Biochemist: The target is a DUF6916 domain-containing protein from Alphaproteobacteria.

Target sequence: MYENVLPVTMEEFEPYLGRTFNVQNTDVAVELKLVEIEDSTKGRPWPRDLPKPFLMIFSGPPERILLEGLRVLHLPGGPTFQLYVIPILTHDPSSTGQQYQVVIN

Starting minibinder: SRARRVADRLRRRLDRIVARLRAIRGSSPSIERAEELVDDAYMYFDALPDYDDEDDIDFLFRLIRHSLRYIEAVLRQQ

Structural biologist: All structures and effects here come from computation, not experiment.

Biochemist: Is the H66A/R69G variant predicted to be a stronger binder?

Structural biologist: No, much weaker. Binder H66 hydrogen-bonds to target N105 and the V103 backbone, while R69 forms a salt bridge with target E68. Both substitutions strip away those groups, and glycine may also loosen the helix. The starting design remains the parent sequence.

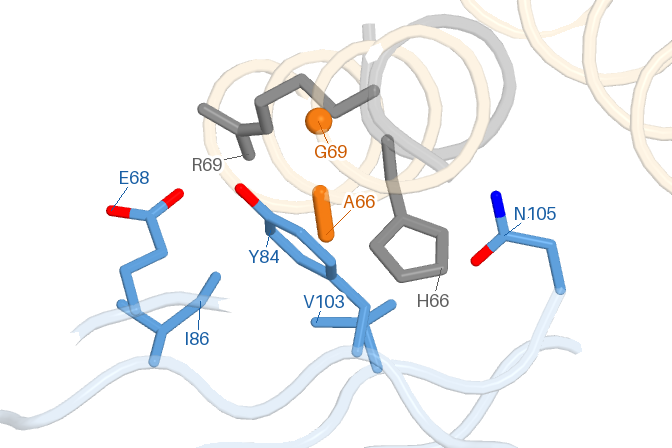
H66A/R69G near target E68, Y84, V103 and N105, with old side chains gray, new ones orange and target residues blue. Dashes in these pictures mark polar contacts in a single prediction; the text counts only contacts that most of the models share.

Biochemist: After Y44H/H66K, is modelled binding more or less avid?

Structural biologist: Far less avid. Binder Y44 lies against target W46, L50 and P51, a nonpolar patch that the smaller histidine probably covers poorly. Lysine also lacks the ring that H66 rests on target Y84.

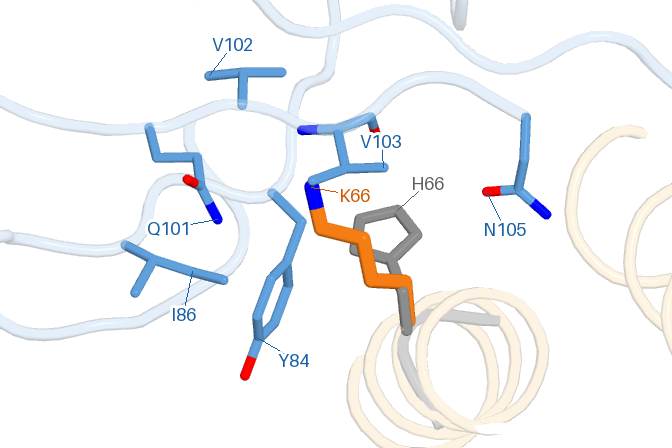
H66K overlaid on the parent pose, near target Y84, V103 and N105.

Biochemist: Is the S30D/L63F version expected to outdo the parent sequence?

Structural biologist: No, it's far poorer. Binder S30 hydrogen-bonds to target Q82, and L63 nestles against target W46 and P53. The new charge, the bulkier ring or both could be responsible.

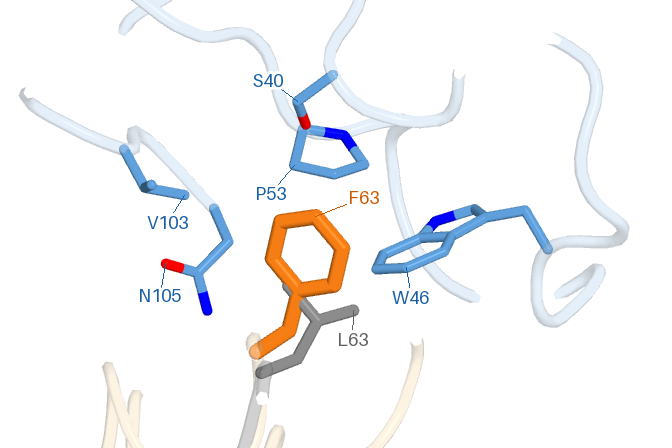
L63F beside target W46 and P53.

Biochemist: Is F59Y/R69V/Y70H a stronger binder in the predictions?

Structural biologist: No, much weaker. Binder F59 sits among target T41, R44, W46 and P53, where a hydroxyl may fit badly. Valine cannot pair with target E68, and histidine offers less surface than Y70 to target L6, L70 and Y84.

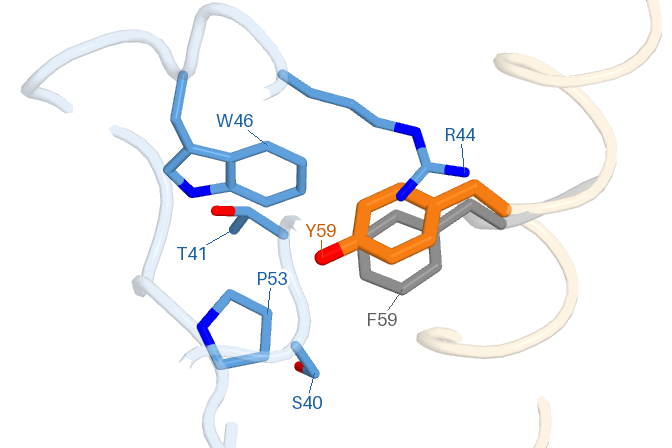
F59Y overlaid on the parent pose, among target T41, R44, W46 and P53.

Biochemist: Does A47F/F59V/L60F raise or lower computed affinity?

Structural biologist: It lowers it sharply. Binder A47 touches target L50, and L60 touches target W46. Two new rings may crowd that loop, while valine probably underfills the space F59 occupies.

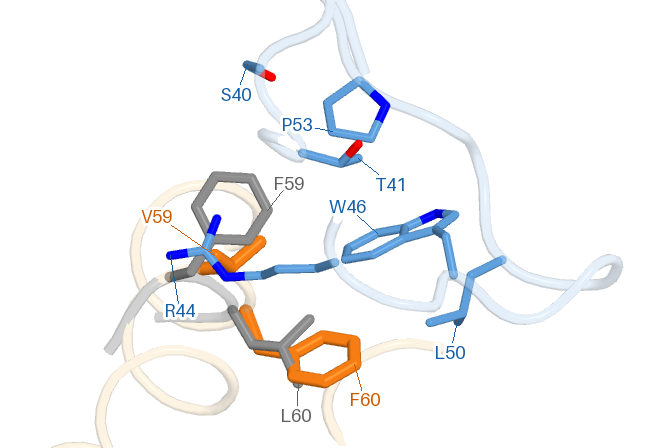
F59V/L60F overlaid on the parent pose, near target W46, L50 and P53.

Biochemist: Is D56H/R69K predicted to improve on the parent sequence?

Structural biologist: No, it's far poorer. Histidine gives up the negative charge that pairs binder D56 with target R44. Lysine stays positive, but may not reach target E68 as R69 does.

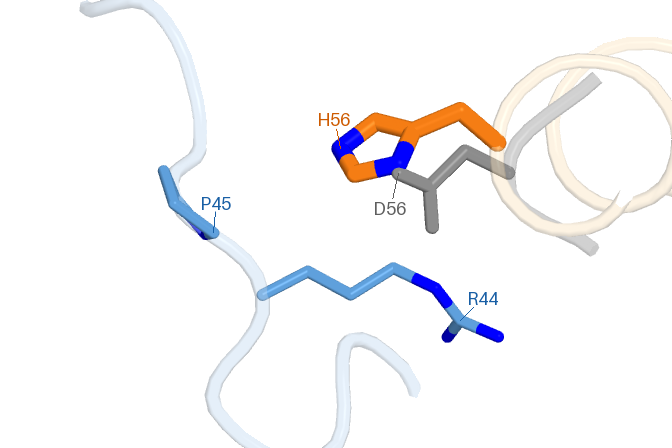
D56H overlaid on the parent pose, beside target R44 and P45.

Biochemist: Is R62L/H66Q/S67V modelled as a stronger binder?

Structural biologist: No, much weaker. Removing binder R62 should ease repulsion from target R44. However, H66 and S67 both hydrogen-bond to target N105, and valine's side chain cannot, so any relief seems outweighed.

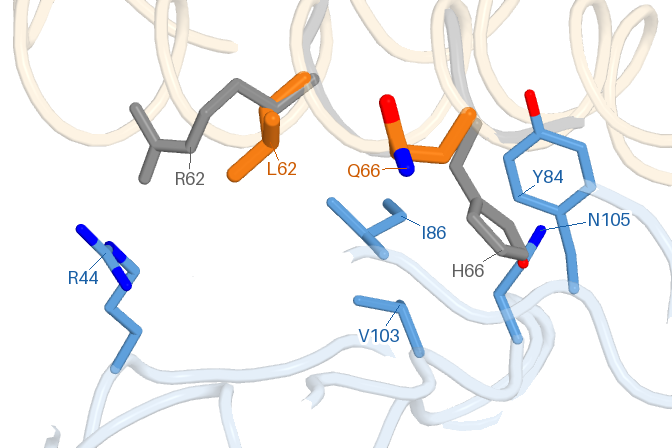
R62L/H66Q overlaid on the parent pose, near target R44, V103 and N105.

Biochemist: After R33A/F59Y/S67D, is predicted binding more or less avid?

Structural biologist: Far less avid. Alanine cannot replace binder R33's hydrogen bond to the target N105 backbone. Aspartate puts a charge beside that same residue, and tyrosine adds a hydroxyl near target W46. Any of these might hurt.

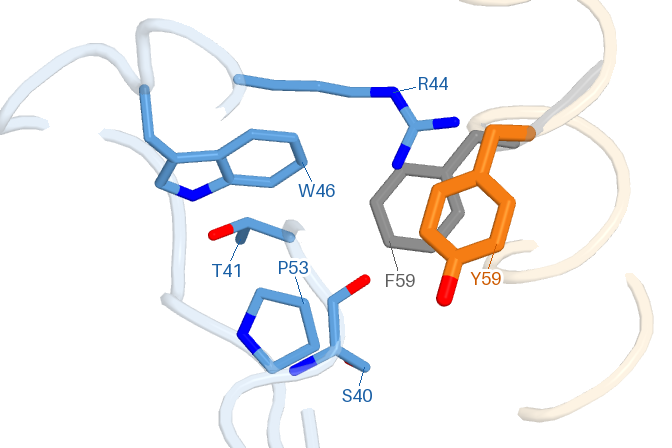
F59Y overlaid on the parent pose, near target S40, R44 and W46.

Biochemist: Is L63W/H66R expected to be the better binder?

Structural biologist: No, a far poorer one. Binder L63 fits against target W46 and P53, and H66 against target Y84 and V103. Both replacements are larger and may overfill these sites.

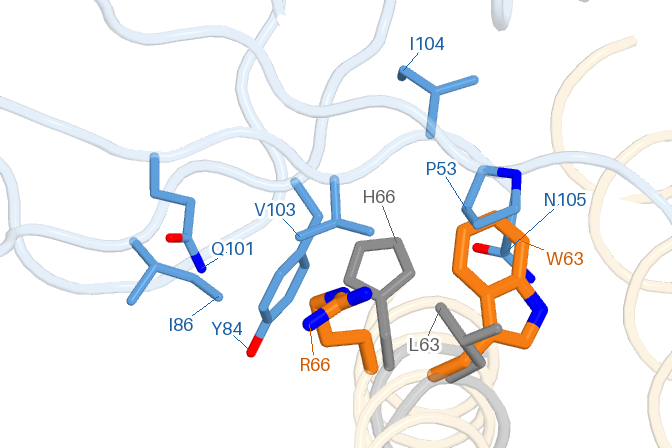
L63W/H66R overlaid on the parent pose, near target P53, Y84 and V103.

Biochemist: Does R33E/Y70W strengthen computed binding?

Structural biologist: No, it weakens it greatly. Glutamate cannot donate binder R33's hydrogen bond, and tryptophan lacks the hydroxyl of Y70, which bonds to the target Q82 backbone. No variant so far can be placed reliably on the target, so these explanations are inferences from the parent's contacts.

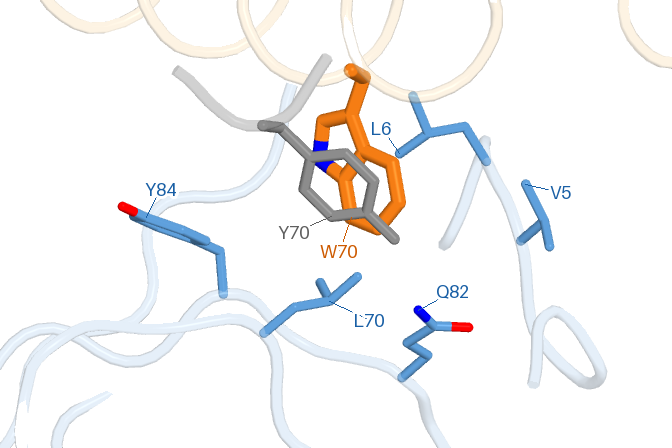
Y70W among target L6, L70, Q82 and Y84.

Biochemist: After S28T/S67N, is modelled binding more or less avid?

Structural biologist: More avid, it seems. Binder N67 hydrogen-bonds to target N105, as serine does, and loop position 28 has no lasting target contact either way. The longer amide may bond with better geometry, but the contacts don't explain the gain. This becomes the parent sequence.

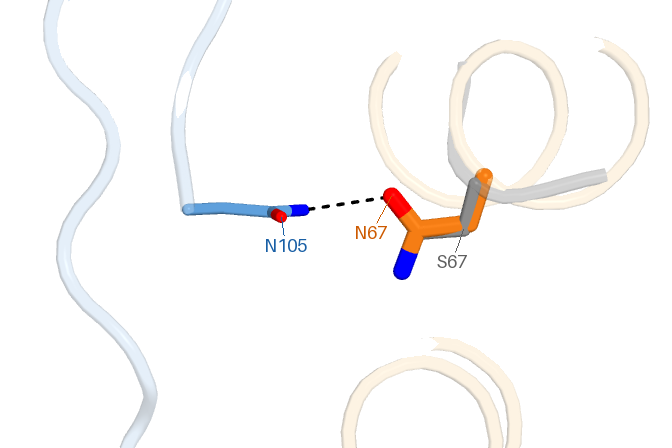
S67N beside target N105.

Biochemist: Is Y51S/A73S predicted to beat that new parent?

Structural biologist: No, it's far poorer, with no reliable bound arrangement. Binder Y51 only grazes target P45, P47 and L50, while A73 sits against target L70 and Y84. Serine shortens the first and makes the second polar, perhaps suiting neither hydrophobic surface.

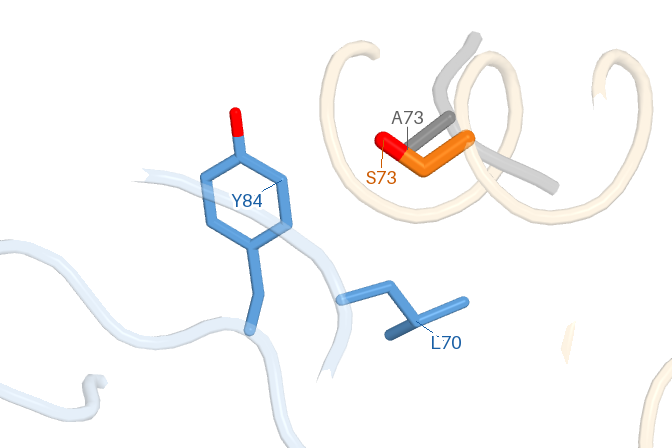
A73S beside target L70 and Y84.

Biochemist: Is E36H/D40L/F45L a stronger binder in the predictions?

Structural biologist: Yes, stronger. Binder L40 keeps aspartate's contact with target P51 and adds N105; leucine plausibly suits a proline ring better than a carboxylate does. Position 36 only skims the target and 45 makes no steady contact, before or after. Binder Y51 gains a hydrogen bond to the target P45 backbone, while M43 and Y44 let go of target P51. No single substitution can take the credit, and all three enter the parent sequence.

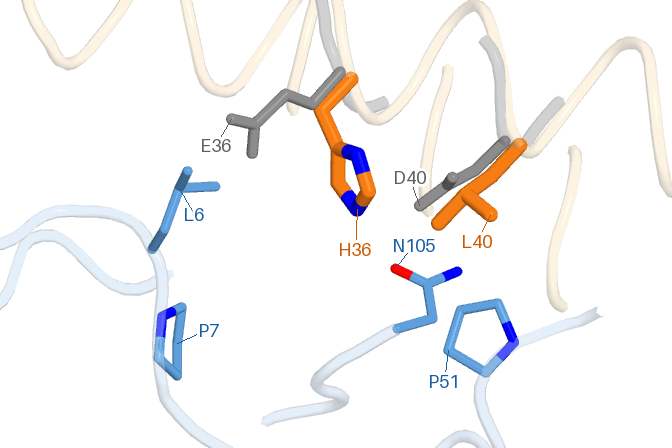
E36H/D40L near target L6, P7, P51 and N105.

Biochemist: Does M43Q/R69A raise or lower computed affinity?

Structural biologist: Apparently neither. Binder Q43 still touches target L50, and A69 still touches target Y84, although the salt bridge to target E68 is gone. That bridge therefore looks dispensable in this background. The parent sequence stays as it is.

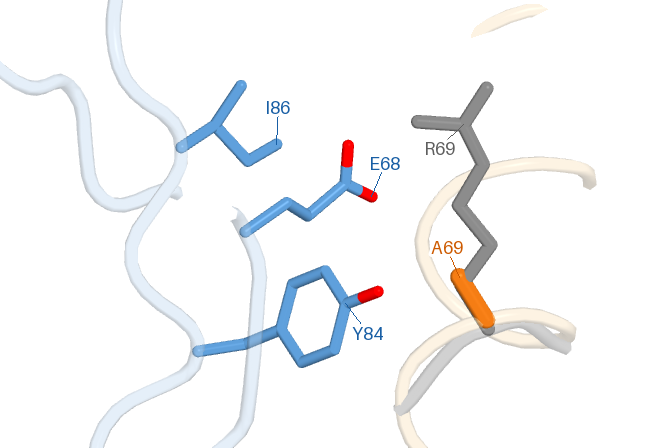
R69A near target E68, Y84 and I86.

Biochemist: Is F59Y/A73I expected to bind better than the parent sequence?

Structural biologist: No, far worse. Binder Y59 gains hydrogen bonds to target S40 but loses phenylalanine's contact with target P53. I73 meets target L70 and Y84, as alanine does, while binder L40 and Y44 lose their links to target N105. Extra bulk at either site may shift the helices.

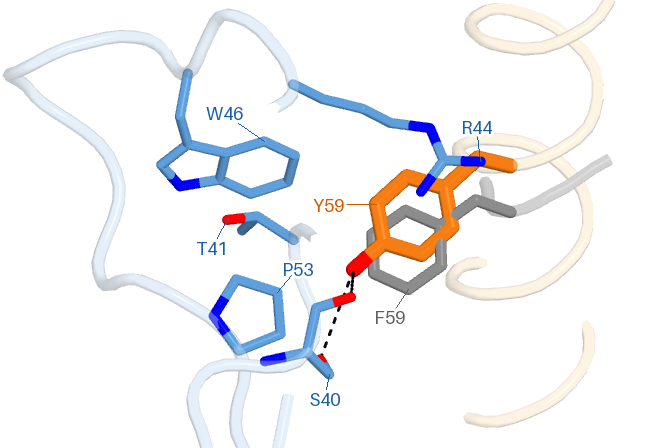
F59Y among target S40, T41, R44, W46 and P53.

Biochemist: Is L37F/L40M/L63K modelled as a stronger binder?

Structural biologist: No, much weaker. Binder F37 reaches target I104 and M40 keeps leucine's partners, but K63 loses target W46 and brings a charge into a hydrophobic site, which is probably costly. The hydrogen bonds from binder Y44 and N67 to target N105 also go, as does Y51's to target P45, despite new ones from binder R33 and H36.

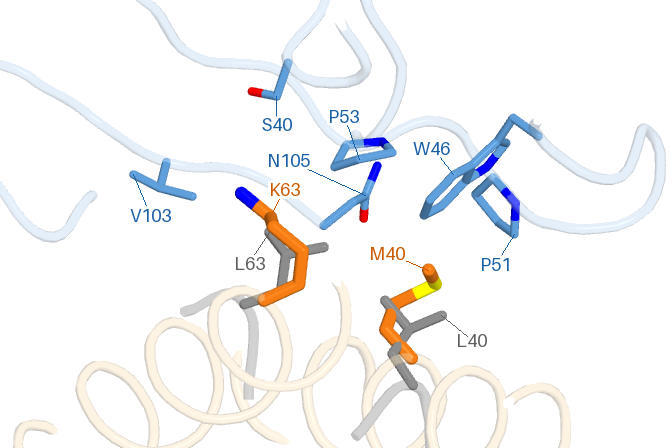
L40M/L63K near target W46, P51, P53 and N105.

Biochemist: After P29M/H36F/H66W, is predicted binding more or less avid?

Structural biologist: Less avid, it seems. Binder M29 newly touches target Y2 and V5, F36 settles on target L6, and W66 meets target Y84 as well as V103. Yet binder Y44 and Y51 lose their hydrogen bonds to target N105 and P45, suggesting that the added packing disturbs the fit elsewhere.

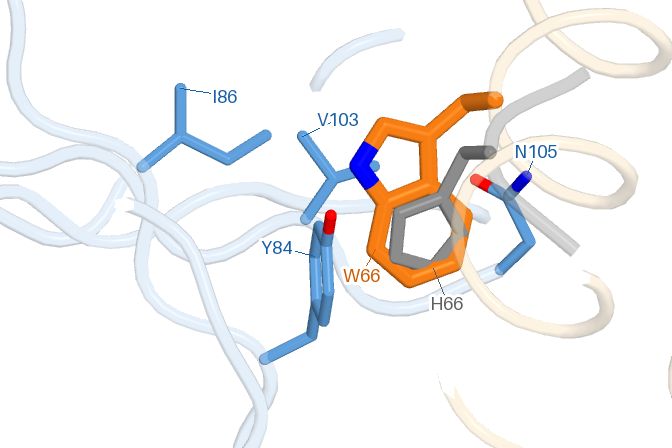
H66W near target Y84, I86, V103 and N105.

Biochemist: Which design comes out best over all the rounds?

Structural biologist: The one carrying S28T/E36H/D40L/F45L/S67N. It is predicted to bind far better than the starting design, with a confidently modelled interface.

Its sequence: SRARRVADRLRRRLDRIVARLRAIRGSTPSIERAEHLVDLAYMYLDALPDYDDEDDIDFLFRLIRHNLRYIEAVLRQQ

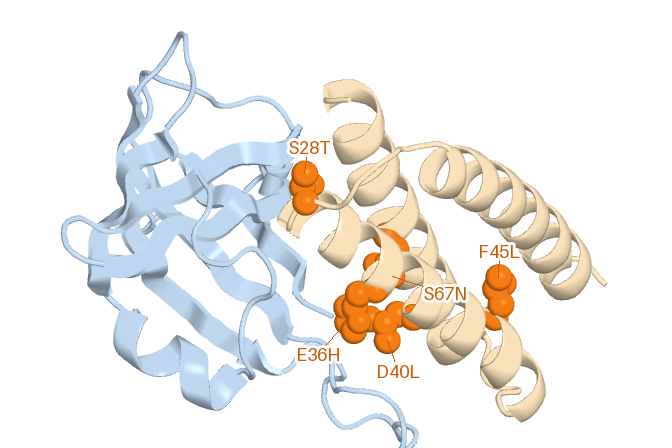
The final complex, with the target pale blue, the binder pale orange and side chains that differ from the start as orange spheres.

Biochemist: What does this target want from a binder?

Structural biologist: The predictions favor hydrophobic cover for the target loop bearing W46, L50, P51 and P53, supplied by binder L40, Y44, F59, L60 and L63. A second patch, target L70 and Y84, takes an aromatic Y70 and a small A73, with binder H66 nearby on target V103.

They also favor hydrogen bonds to target N105 from binder R33, Y44 and N67, another from Y51 to the target P45 backbone, and an acidic D56 facing target R44. Binder positions 43 and 69 appear more tolerant.

Variants with a charged or bulky residue at binder position 63, tyrosine or valine at 59, or replacements for H66, Y70 or A73 all fare worse in the predictions. These substitutions always come with others, so each is a suspect rather than a proven cause. Extra contacts do not appear to pay when the existing hydrogen bonds to target N105 are lost.